Mutating an antibody Fv against a Bacillota helix-turn-helix protein

Target, a helix-turn-helix protein from Bacillota (possibly one domain of it): MERKHVDKYKKIGQAIKETRKAKGLSQADLAKKIGMSKSYISKIEAPNTDKPFSLEILFDISEALDVPITSFFRYIDKI

Starting Fv: VH: QVQLVQSGAEVKKPGASVKVSCKASGYTFTRFNYHWVRQAPGQGLEWMGYIHRRFNFPKYAQNFQDRVTMTRDTSISTAYMELSRLRSDDTAVYYCARYQFNYLVYVELDYWGQGTTVTVSS VL: DIVMSQSPSSLSASVGDRVTITCKSSQSLSLPGDLFDLLAWYQQKPGKSPKLLIYWDSKRESGVPDRFSGSGSGTDFTLTISSLQPEDFATYYCQQGFVGYTFGQGTKLEIK

Here is the predicted structure of the unmutated complex.
């Protein structure tokens, strides 16, 4: 399947990484909170990621970091 | 009508523990996080921590980390805070407050319990 | 933990006065590109629980009079009461909700 919106997933991953670090959580801490592997969180946050991820994961990360999901879209459509 | 009703005043000796309850009514208990904030006589508000509605992974303020436990019982819509190894400077009013998590916007502590006075004296 | 510093610690004023209370955080209360700073203001009267006045640094909670306004960004925030009423004499607290949930030490507003 052709990958669409790769740059958007990268921007969302960047926002997640910055939010997680600002909240003082390691990738392992976040992974444990939402029941995922550290490797999975690492792939979501990677600057060269081409892996799409579900809205379910975004909802879980939003709750685990105590931020609205809209915060993860803050770099979408920025120049 | 949203209400948070806390347990009654406690008098404790140093070294004891206290467990304060916070019973919710008028809304769906499991959709909120529950924060605990204390206020020593003549002093400001001090955040102690919270228990998450979904992840059983409480977050405690650093200076309470080793003495506080926050739990909940969803069957009776009640949150709890237990503080152990009490000292005289733990004398304070202890408040519970709810945090209305919202996926789309940031929110704040909108409803508070009436407070529970805990007095620690020899 | 983010440290919240309020000034002044106390203030005397008369009914009808305009007052300003300031709050400084030890670090930014938002990420780059976020729409709001995670700063709230609470009012507390003696013997009562705190009451939310302002959230997202400037948004009034439902039922809060227009004379209360919040402003600021980054690390510097203000609560302004444009024309004091008798019921406004209380202690005011700022609170950050960005990393942890820490409060300023409070500002006691007294009638002159």
């Amino acid at each position: 399947m052709e990958r669409k919106h790769v740059d958007k997933y990268k921007k969302i991953g960047q926002a997640i990484k910055e939010t997680r670090k600002a909240k003082g959580l390691s990738q392992a801490d976040l992974a444990k909170k939402i029941g995922m592997s550290k490797s999975y969180i690492s792939k979501i946050e990677a600057p060269n990621t081409d892996k799409p991820f579900s809205l379910e994961i975004l909802f879980d990360i939003s709750e685990a970091l105590d931020v609205p999901i809209t915060s993860f879209f803050r770099y979408i459509d920025k120049i | 009508q949203v209400q948070l009703v806390q347990s009654g005043a406690e008098v404790k000796k140093p070294g004891a523990s206290v467990k304060v309850s916070c019973k919710a009514s008028g809304y769906t208990f499991t959709r909120f996080n529950y924060h605990w904030v204390r206020q020593a006589p003549g002093q400001g508000l001090e955040w102690m921590g919270y228990i998450h509605r979904r992840f059983n992974f409480p977050k405690y303020a650093q200076n309470f980390q080793d003495r506080v436990t926050m739990t909940r019982d969803t069957s009776i819509s009640t949150a709890y805070m237990e503080l152990s190894r009490l000292r005289s400077d733990d004398t304070a009013v202890y408040y519970c407050a709810r945090y209305q998590f919202n996926y789309l916007v940031y929110v704040e502590l909108d409803y508070w319990g009436q407070g529970t006075t805990v007095t620690v004296s020899s | 933990d983010i440290v919240m510093s309020q000034s002044p610690s106390s203030l005397s004023a008369s009914v009808g006065d305009r007052v300003t209370i300031t709050c400084k955080s030890s670090q930014s209360l938002s990420l780059p590109g976020d729409l709001f700073d995670l700063l709230a203001w609470y009012q507390q009267k003696p013997g009562k629980s705190p009451k939310l006045l302002i959230y997202w640094d400037s948004k009034r909670e439902s039922g809060v009079p227009d004379r209360f306004s919040g402003s600021g960004s980054g690390t510097d925030f203000t609560l302004t009461i444009s024309s004091l009423q008798p019921e406004d004499f209380a202690t005011y607290y700022c609170q950050q909700g960005f990393v942890g949930y820490t409060f300023g030490q409070g500002t006691k507003l007294e009638i002159k």

The site was mostly helical. The binder's heavy chain (HC) met the acidic target residues D60, E63 and D66 and the surface around them, while its light chain (LC) reached target T19, A22, K23, S71 and R74. Binder residues are marked HC or LC, and numbering is sequential along each chain, not by an antibody scheme. All structures and binding outcomes here were computed, not measured.

1. The first mutant combined HC K to R at position 59 with LC G to K at position 33, and predicted affinity was flat. HC R59 lay near the like charge of target K33, while LC K33 rested against target Y75. The starting design remained the current lead.

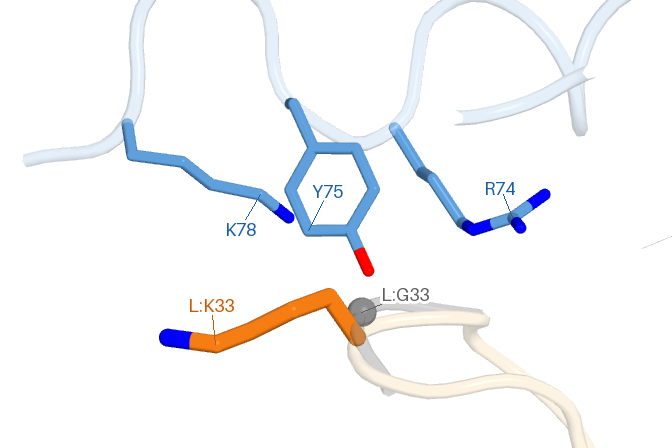
LC G to K at position 33 beside target R74, Y75 and K78, with the old side chain gray, the new one orange and target residues blue. Throughout, dashed lines are the polar contacts of just the one model drawn; the text counts only contacts that most of the models share.

2. With LC P to Q at position 32 and LC F to L at position 98, the modelled interaction was preserved. LC Q32 kept the backbone hydrogen bond to target R74 and added another to Y75. LC L98 kept its backbone bond to target K23 but lost the packing against A22. Neither mutation was kept.

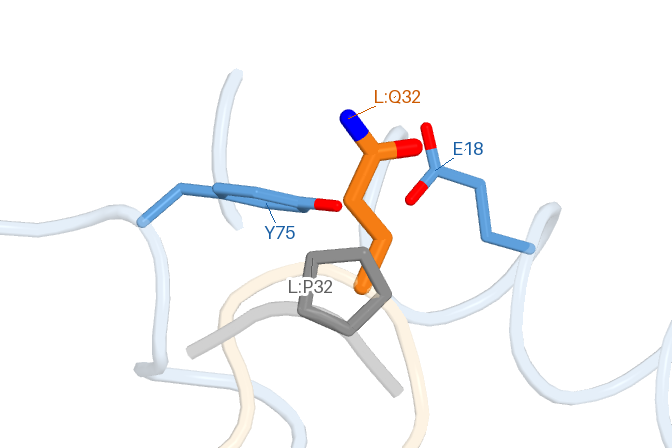
LC P to Q at position 32, with target E18 and Y75.

3. Carrying HC F to W at position 55 and HC Y to F at position 103, the Fv was expected to bind as before. HC W55 still covered target E63 and A64, but no longer K33 and I34. HC F103, lacking a hydroxyl, lost the hydrogen bond to target E63 but stayed against F59, suggesting that the hydroxyl was dispensable. The current lead stood.

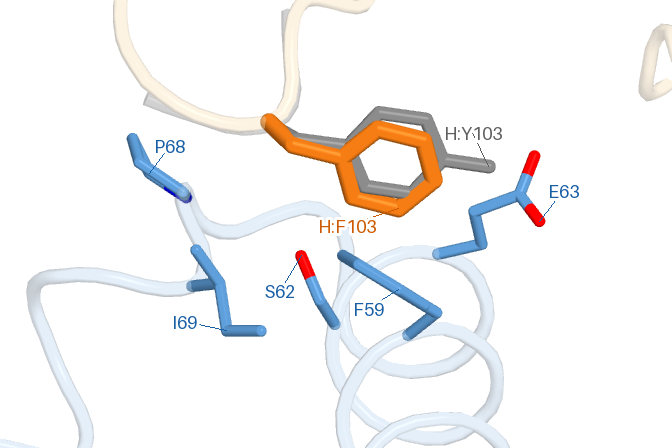
HC Y to F at position 103, with target F59, S62, E63 and I69.

4. For HC L to Y at position 104 with LC D to E at position 34, predicted affinity stayed about the same. HC Y104 retained the backbone hydrogen bond to target T70, and the longer LC E34 still bonded to target S71 while touching R74. The pair was not carried forward.

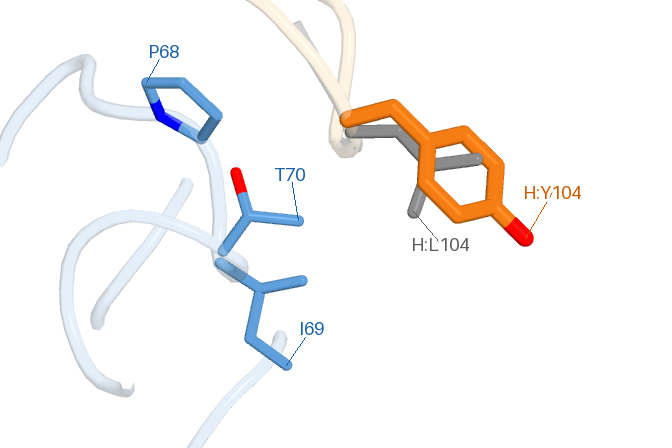
HC L to Y at position 104, with target P68, I69 and T70.

5. HC R to K at position 53 with LC Y to F at position 101 left computed affinity level. HC K53, still positive, maintained the salt bridge to target E63, and LC F101 gave up only a glancing contact with target D66. The current lead was unchanged.

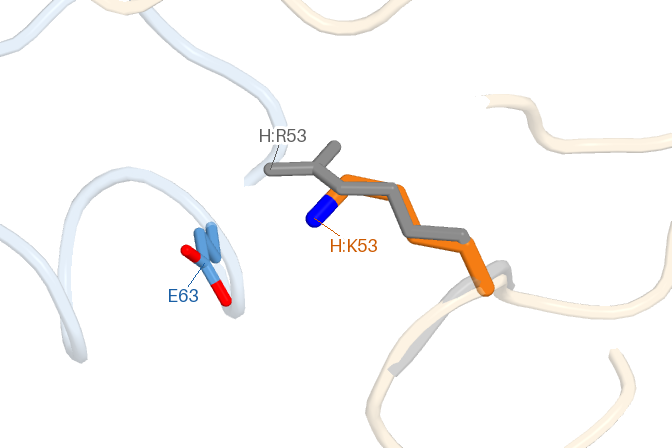
HC R to K at position 53, with target E63.

6. In the mutant with HC Y to P at position 106, the predicted interaction was strengthened. HC Y106 had lain against target V67 and P68, and proline kept only the latter. LC F36 also came against target P68, and HC Y103 shifted its packing from target E63 to S62. Proline restricts the backbone and may have steadied the loop in a suitable shape. This became the current lead.

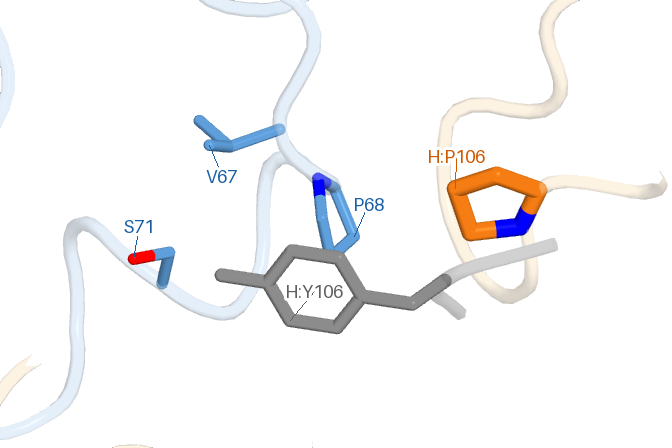
HC Y to P at position 106, with target V67, P68 and S71.

7. With HC L to W at position 104, the Fv was predicted to bind about as readily as the current lead. Leucine had only grazed target P68, I69 and T70, whereas tryptophan settled against I69 and T70. The added contact brought no evident benefit, and the mutation was dropped.

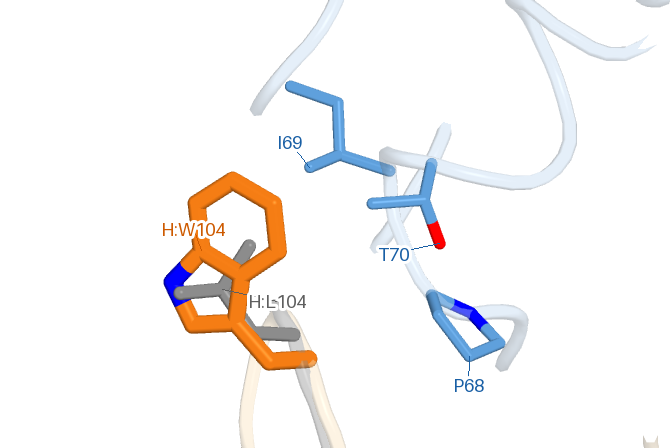
HC L to W at position 104, with target P68, I69 and T70.

8. For HC F to V at position 101 with HC Y to K at position 103, predicted affinity went down. HC F101 had spanned target S62, E63, D66 and V67, but the small valine reached only E63. HC K103 held none of the tyrosine's contacts with target F59, S62, E63 and I69. Lost aromatic packing was a likely cause, and the current lead was retained.

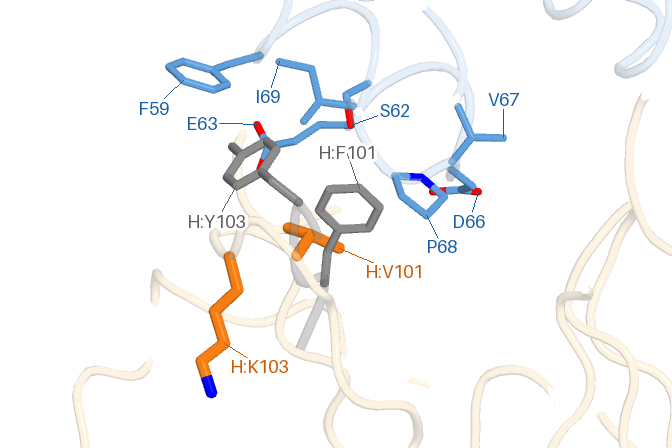
HC F to V at position 101 and Y to K at position 103, with target F59, S62, E63, D66, V67 and I69.

9. HC Y to R at position 99 with LC Y to H at position 101 raised computed affinity. HC Y99 had made no lasting target contact, whereas arginine formed a salt bridge with target D66. LC H101 lost the tyrosine's faint touch on that same residue. The new charge pair plausibly explained the gain, though neither mutation was tested alone. Both entered the current lead.

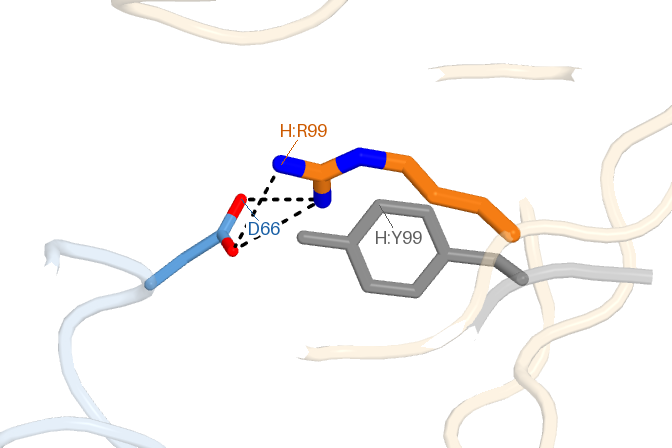
HC Y to R at position 99, with target D66.

10. With LC F to G at position 36 and LC L to Y at position 38, the modelled interaction grew stronger. Glycine gave up the ring's packing against target P68 and S71, while LC Y38 brushed target D66, V67, P68 and S71, where leucine had no steady contact. Target R74 lost its packing with LC L31 and its salt bridge with LC D34. These contacts did not explain the gain, but the mutant became the current lead.

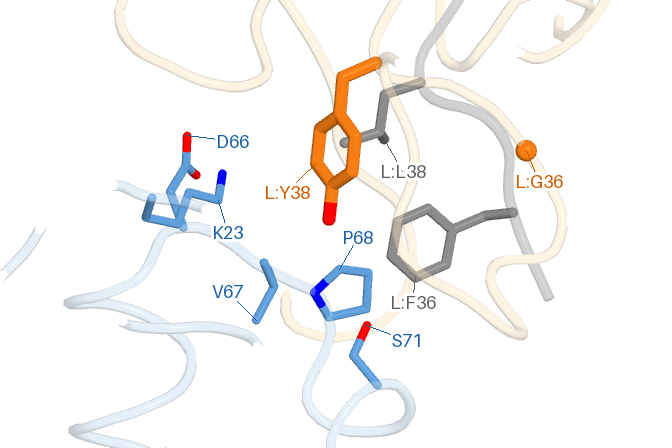
LC F to G at position 36 and L to Y at position 38, with target D66, V67, P68 and S71.

11. Given LC D to E at position 34 and LC V to I at position 99, the Fv was expected to bind as before. LC E34 kept the hydrogen bond to target S71 and added packing there, and LC I99 leaned on target K23 as valine had. Neither conservative change was adopted.

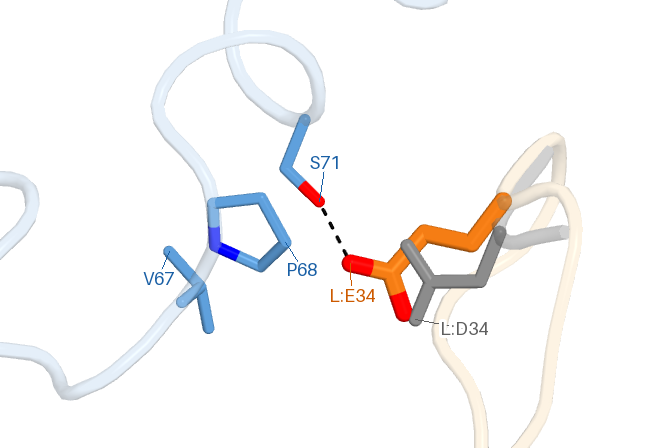
LC D to E at position 34, with target V67, P68 and S71.

12. For HC Y to K at position 103 alone, predicted affinity fell. Lysine still touched target F59 and kept the main-chain hydrogen bond with I69, but lost the packing against S62 and the hydrogen bond to E63. Since phenylalanine had been tolerated in mutant 3, the missing ring probably mattered more than the missing hydroxyl. The current lead kept its tyrosine.

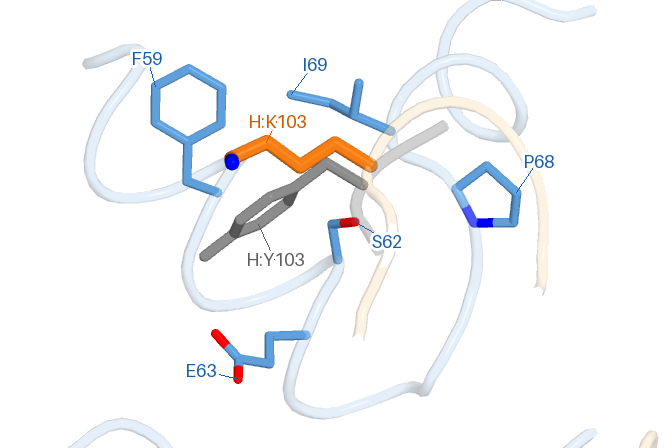
HC Y to K at position 103, with target F59, S62, E63 and I69.

13. HC F to S at position 55 with HC F to L at position 101 lowered computed affinity. HC S55 lost the packing against target K33, I34, E63 and A64, and HC L101 only skimmed target E63 in place of the ring's broad contact. Contacts gained elsewhere apparently did not compensate. The cost could not be assigned to either mutation, and both were discarded.

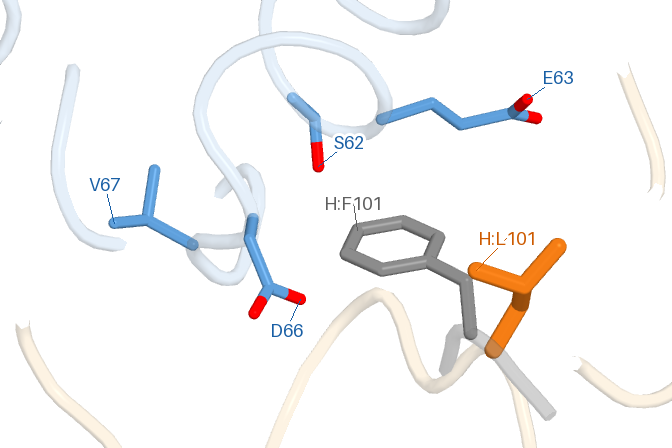
HC F to L at position 101, with target S62, E63, D66 and V67.

14. In the mutant with HC L to V at position 104 and LC D to A at position 57, the predicted interaction was preserved. HC V104 was marginal, like the leucine, and just reached target P68. LC position 57 had no stable target contact in either form. The current lead stood.

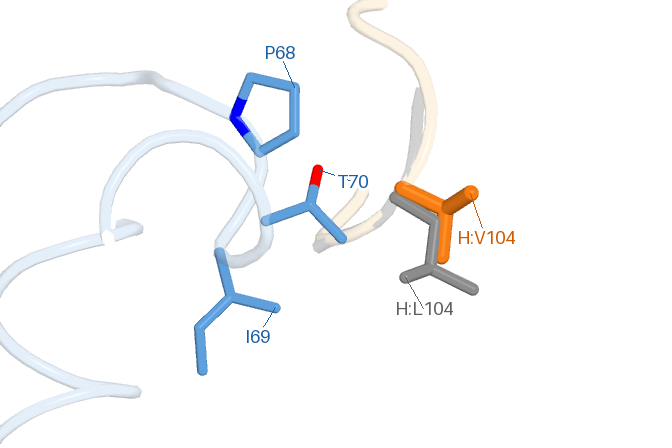
HC L to V at position 104, with target P68, I69 and T70.

15. With HC Y to N at position 103 and LC L to Y at position 31, the Fv was predicted to bind far less readily. HC N103 hydrogen-bonded to target S62 and kept the main-chain bond with I69, but lost the ring's packing and the bond to E63. LC Y31 extended beyond target T19 to E18, A22 and R74, while LC F98 and V99 lost their packing in the target A22 and K23 patch. Ring loss in one chain and crowding in the other may both have contributed. Neither mutation was kept.

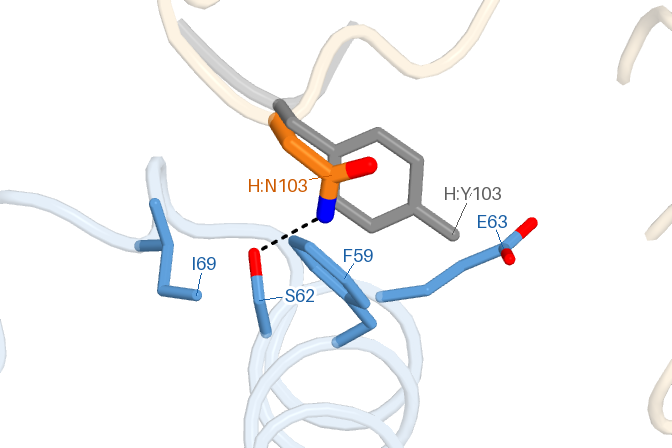
HC Y to N at position 103, with target F59, S62, E63 and I69.

16. For LC L to M at position 31 with LC D to L at position 34, predicted affinity stayed about the same. LC M31 touched target A22 as well as T19, and LC L34 traded the hydrogen bond to target S71 for nonpolar contact with P68. New hydrogen bonds from LC P32 to target R74 and LC Y38 to target D66 brought no clear net gain. The current lead was unchanged.

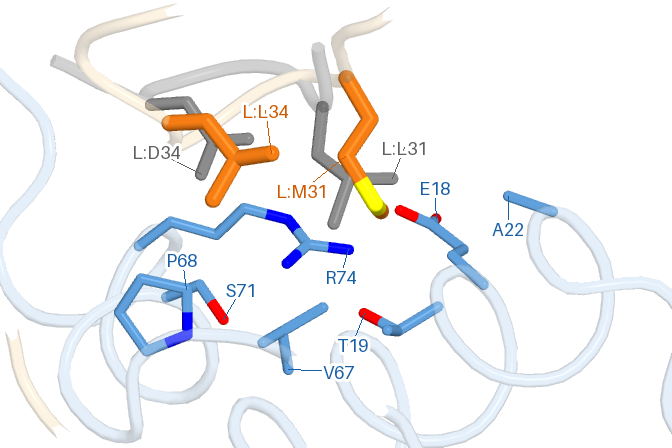
LC L to M at position 31 and D to L at position 34, with target T19, A22, P68 and S71.

17. LC V to I at position 99 alone left computed affinity flat. Either side chain lay against target K23, so the extra carbon seemed to add little, and the mutation was not kept.

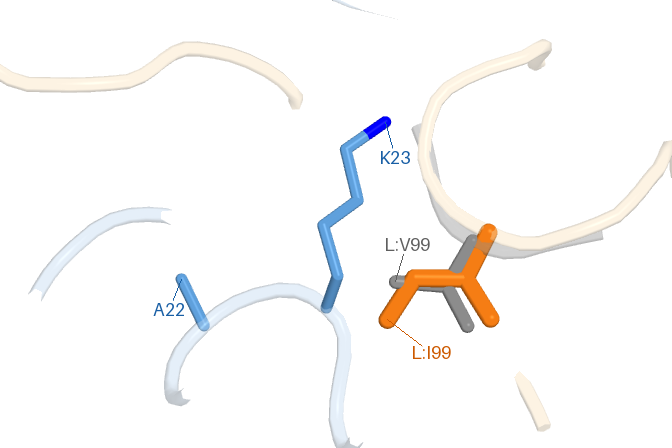
LC V to I at position 99, with target A22 and K23.

The best design was mutant 10, predicted to bind far better than the start. It carried HC Y to R at position 99, HC Y to P at position 106, LC F to G at position 36, LC L to Y at position 38 and LC Y to H at position 101.

Final Fv: VH: QVQLVQSGAEVKKPGASVKVSCKASGYTFTRFNYHWVRQAPGQGLEWMGYIHRRFNFPKYAQNFQDRVTMTRDTSISTAYMELSRLRSDDTAVYYCARRQFNYLVPVELDYWGQGTTVTVSS VL: DIVMSQSPSSLSASVGDRVTITCKSSQSLSLPGDLGDYLAWYQQKPGKSPKLLIYWDSKRESGVPDRFSGSGSGTDFTLTISSLQPEDFATYYCQQGFVGHTFGQGTKLEIK

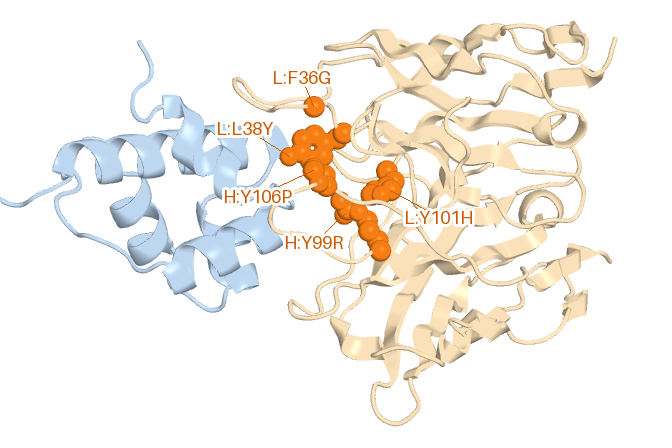
The final complex, with the target pale blue, the binder pale orange and side chains that differ from the start as orange spheres.

Against this target, the predictions favored positive charges facing the acidic patch: HC R54 at target D60 and E63, arginine or lysine at HC 53 facing target E63, and HC R99, introduced together with LC H101, at target D66. Around these they favored aromatic rings, with HC 55 near target E63 and A64, HC 101 across target S62, E63, D66 and V67, and HC 103 against target F59. Of those rings, only HC 103 was tested on its own. They also favored proline at HC 106 beside target P68, and the pairing of LC G36 with Y38.

Nonpolar side chains at LC 31, 98 and 99 covered target T19, A22 and K23, while HC 104 and LC 34 accepted varied residues without predicted gain. The predictions argued against lysine at HC 103 despite the nearby acids and, from paired mutations only, against asparagine there, smaller nonaromatic residues at HC 55 and 101, and a bulky tyrosine at LC 31.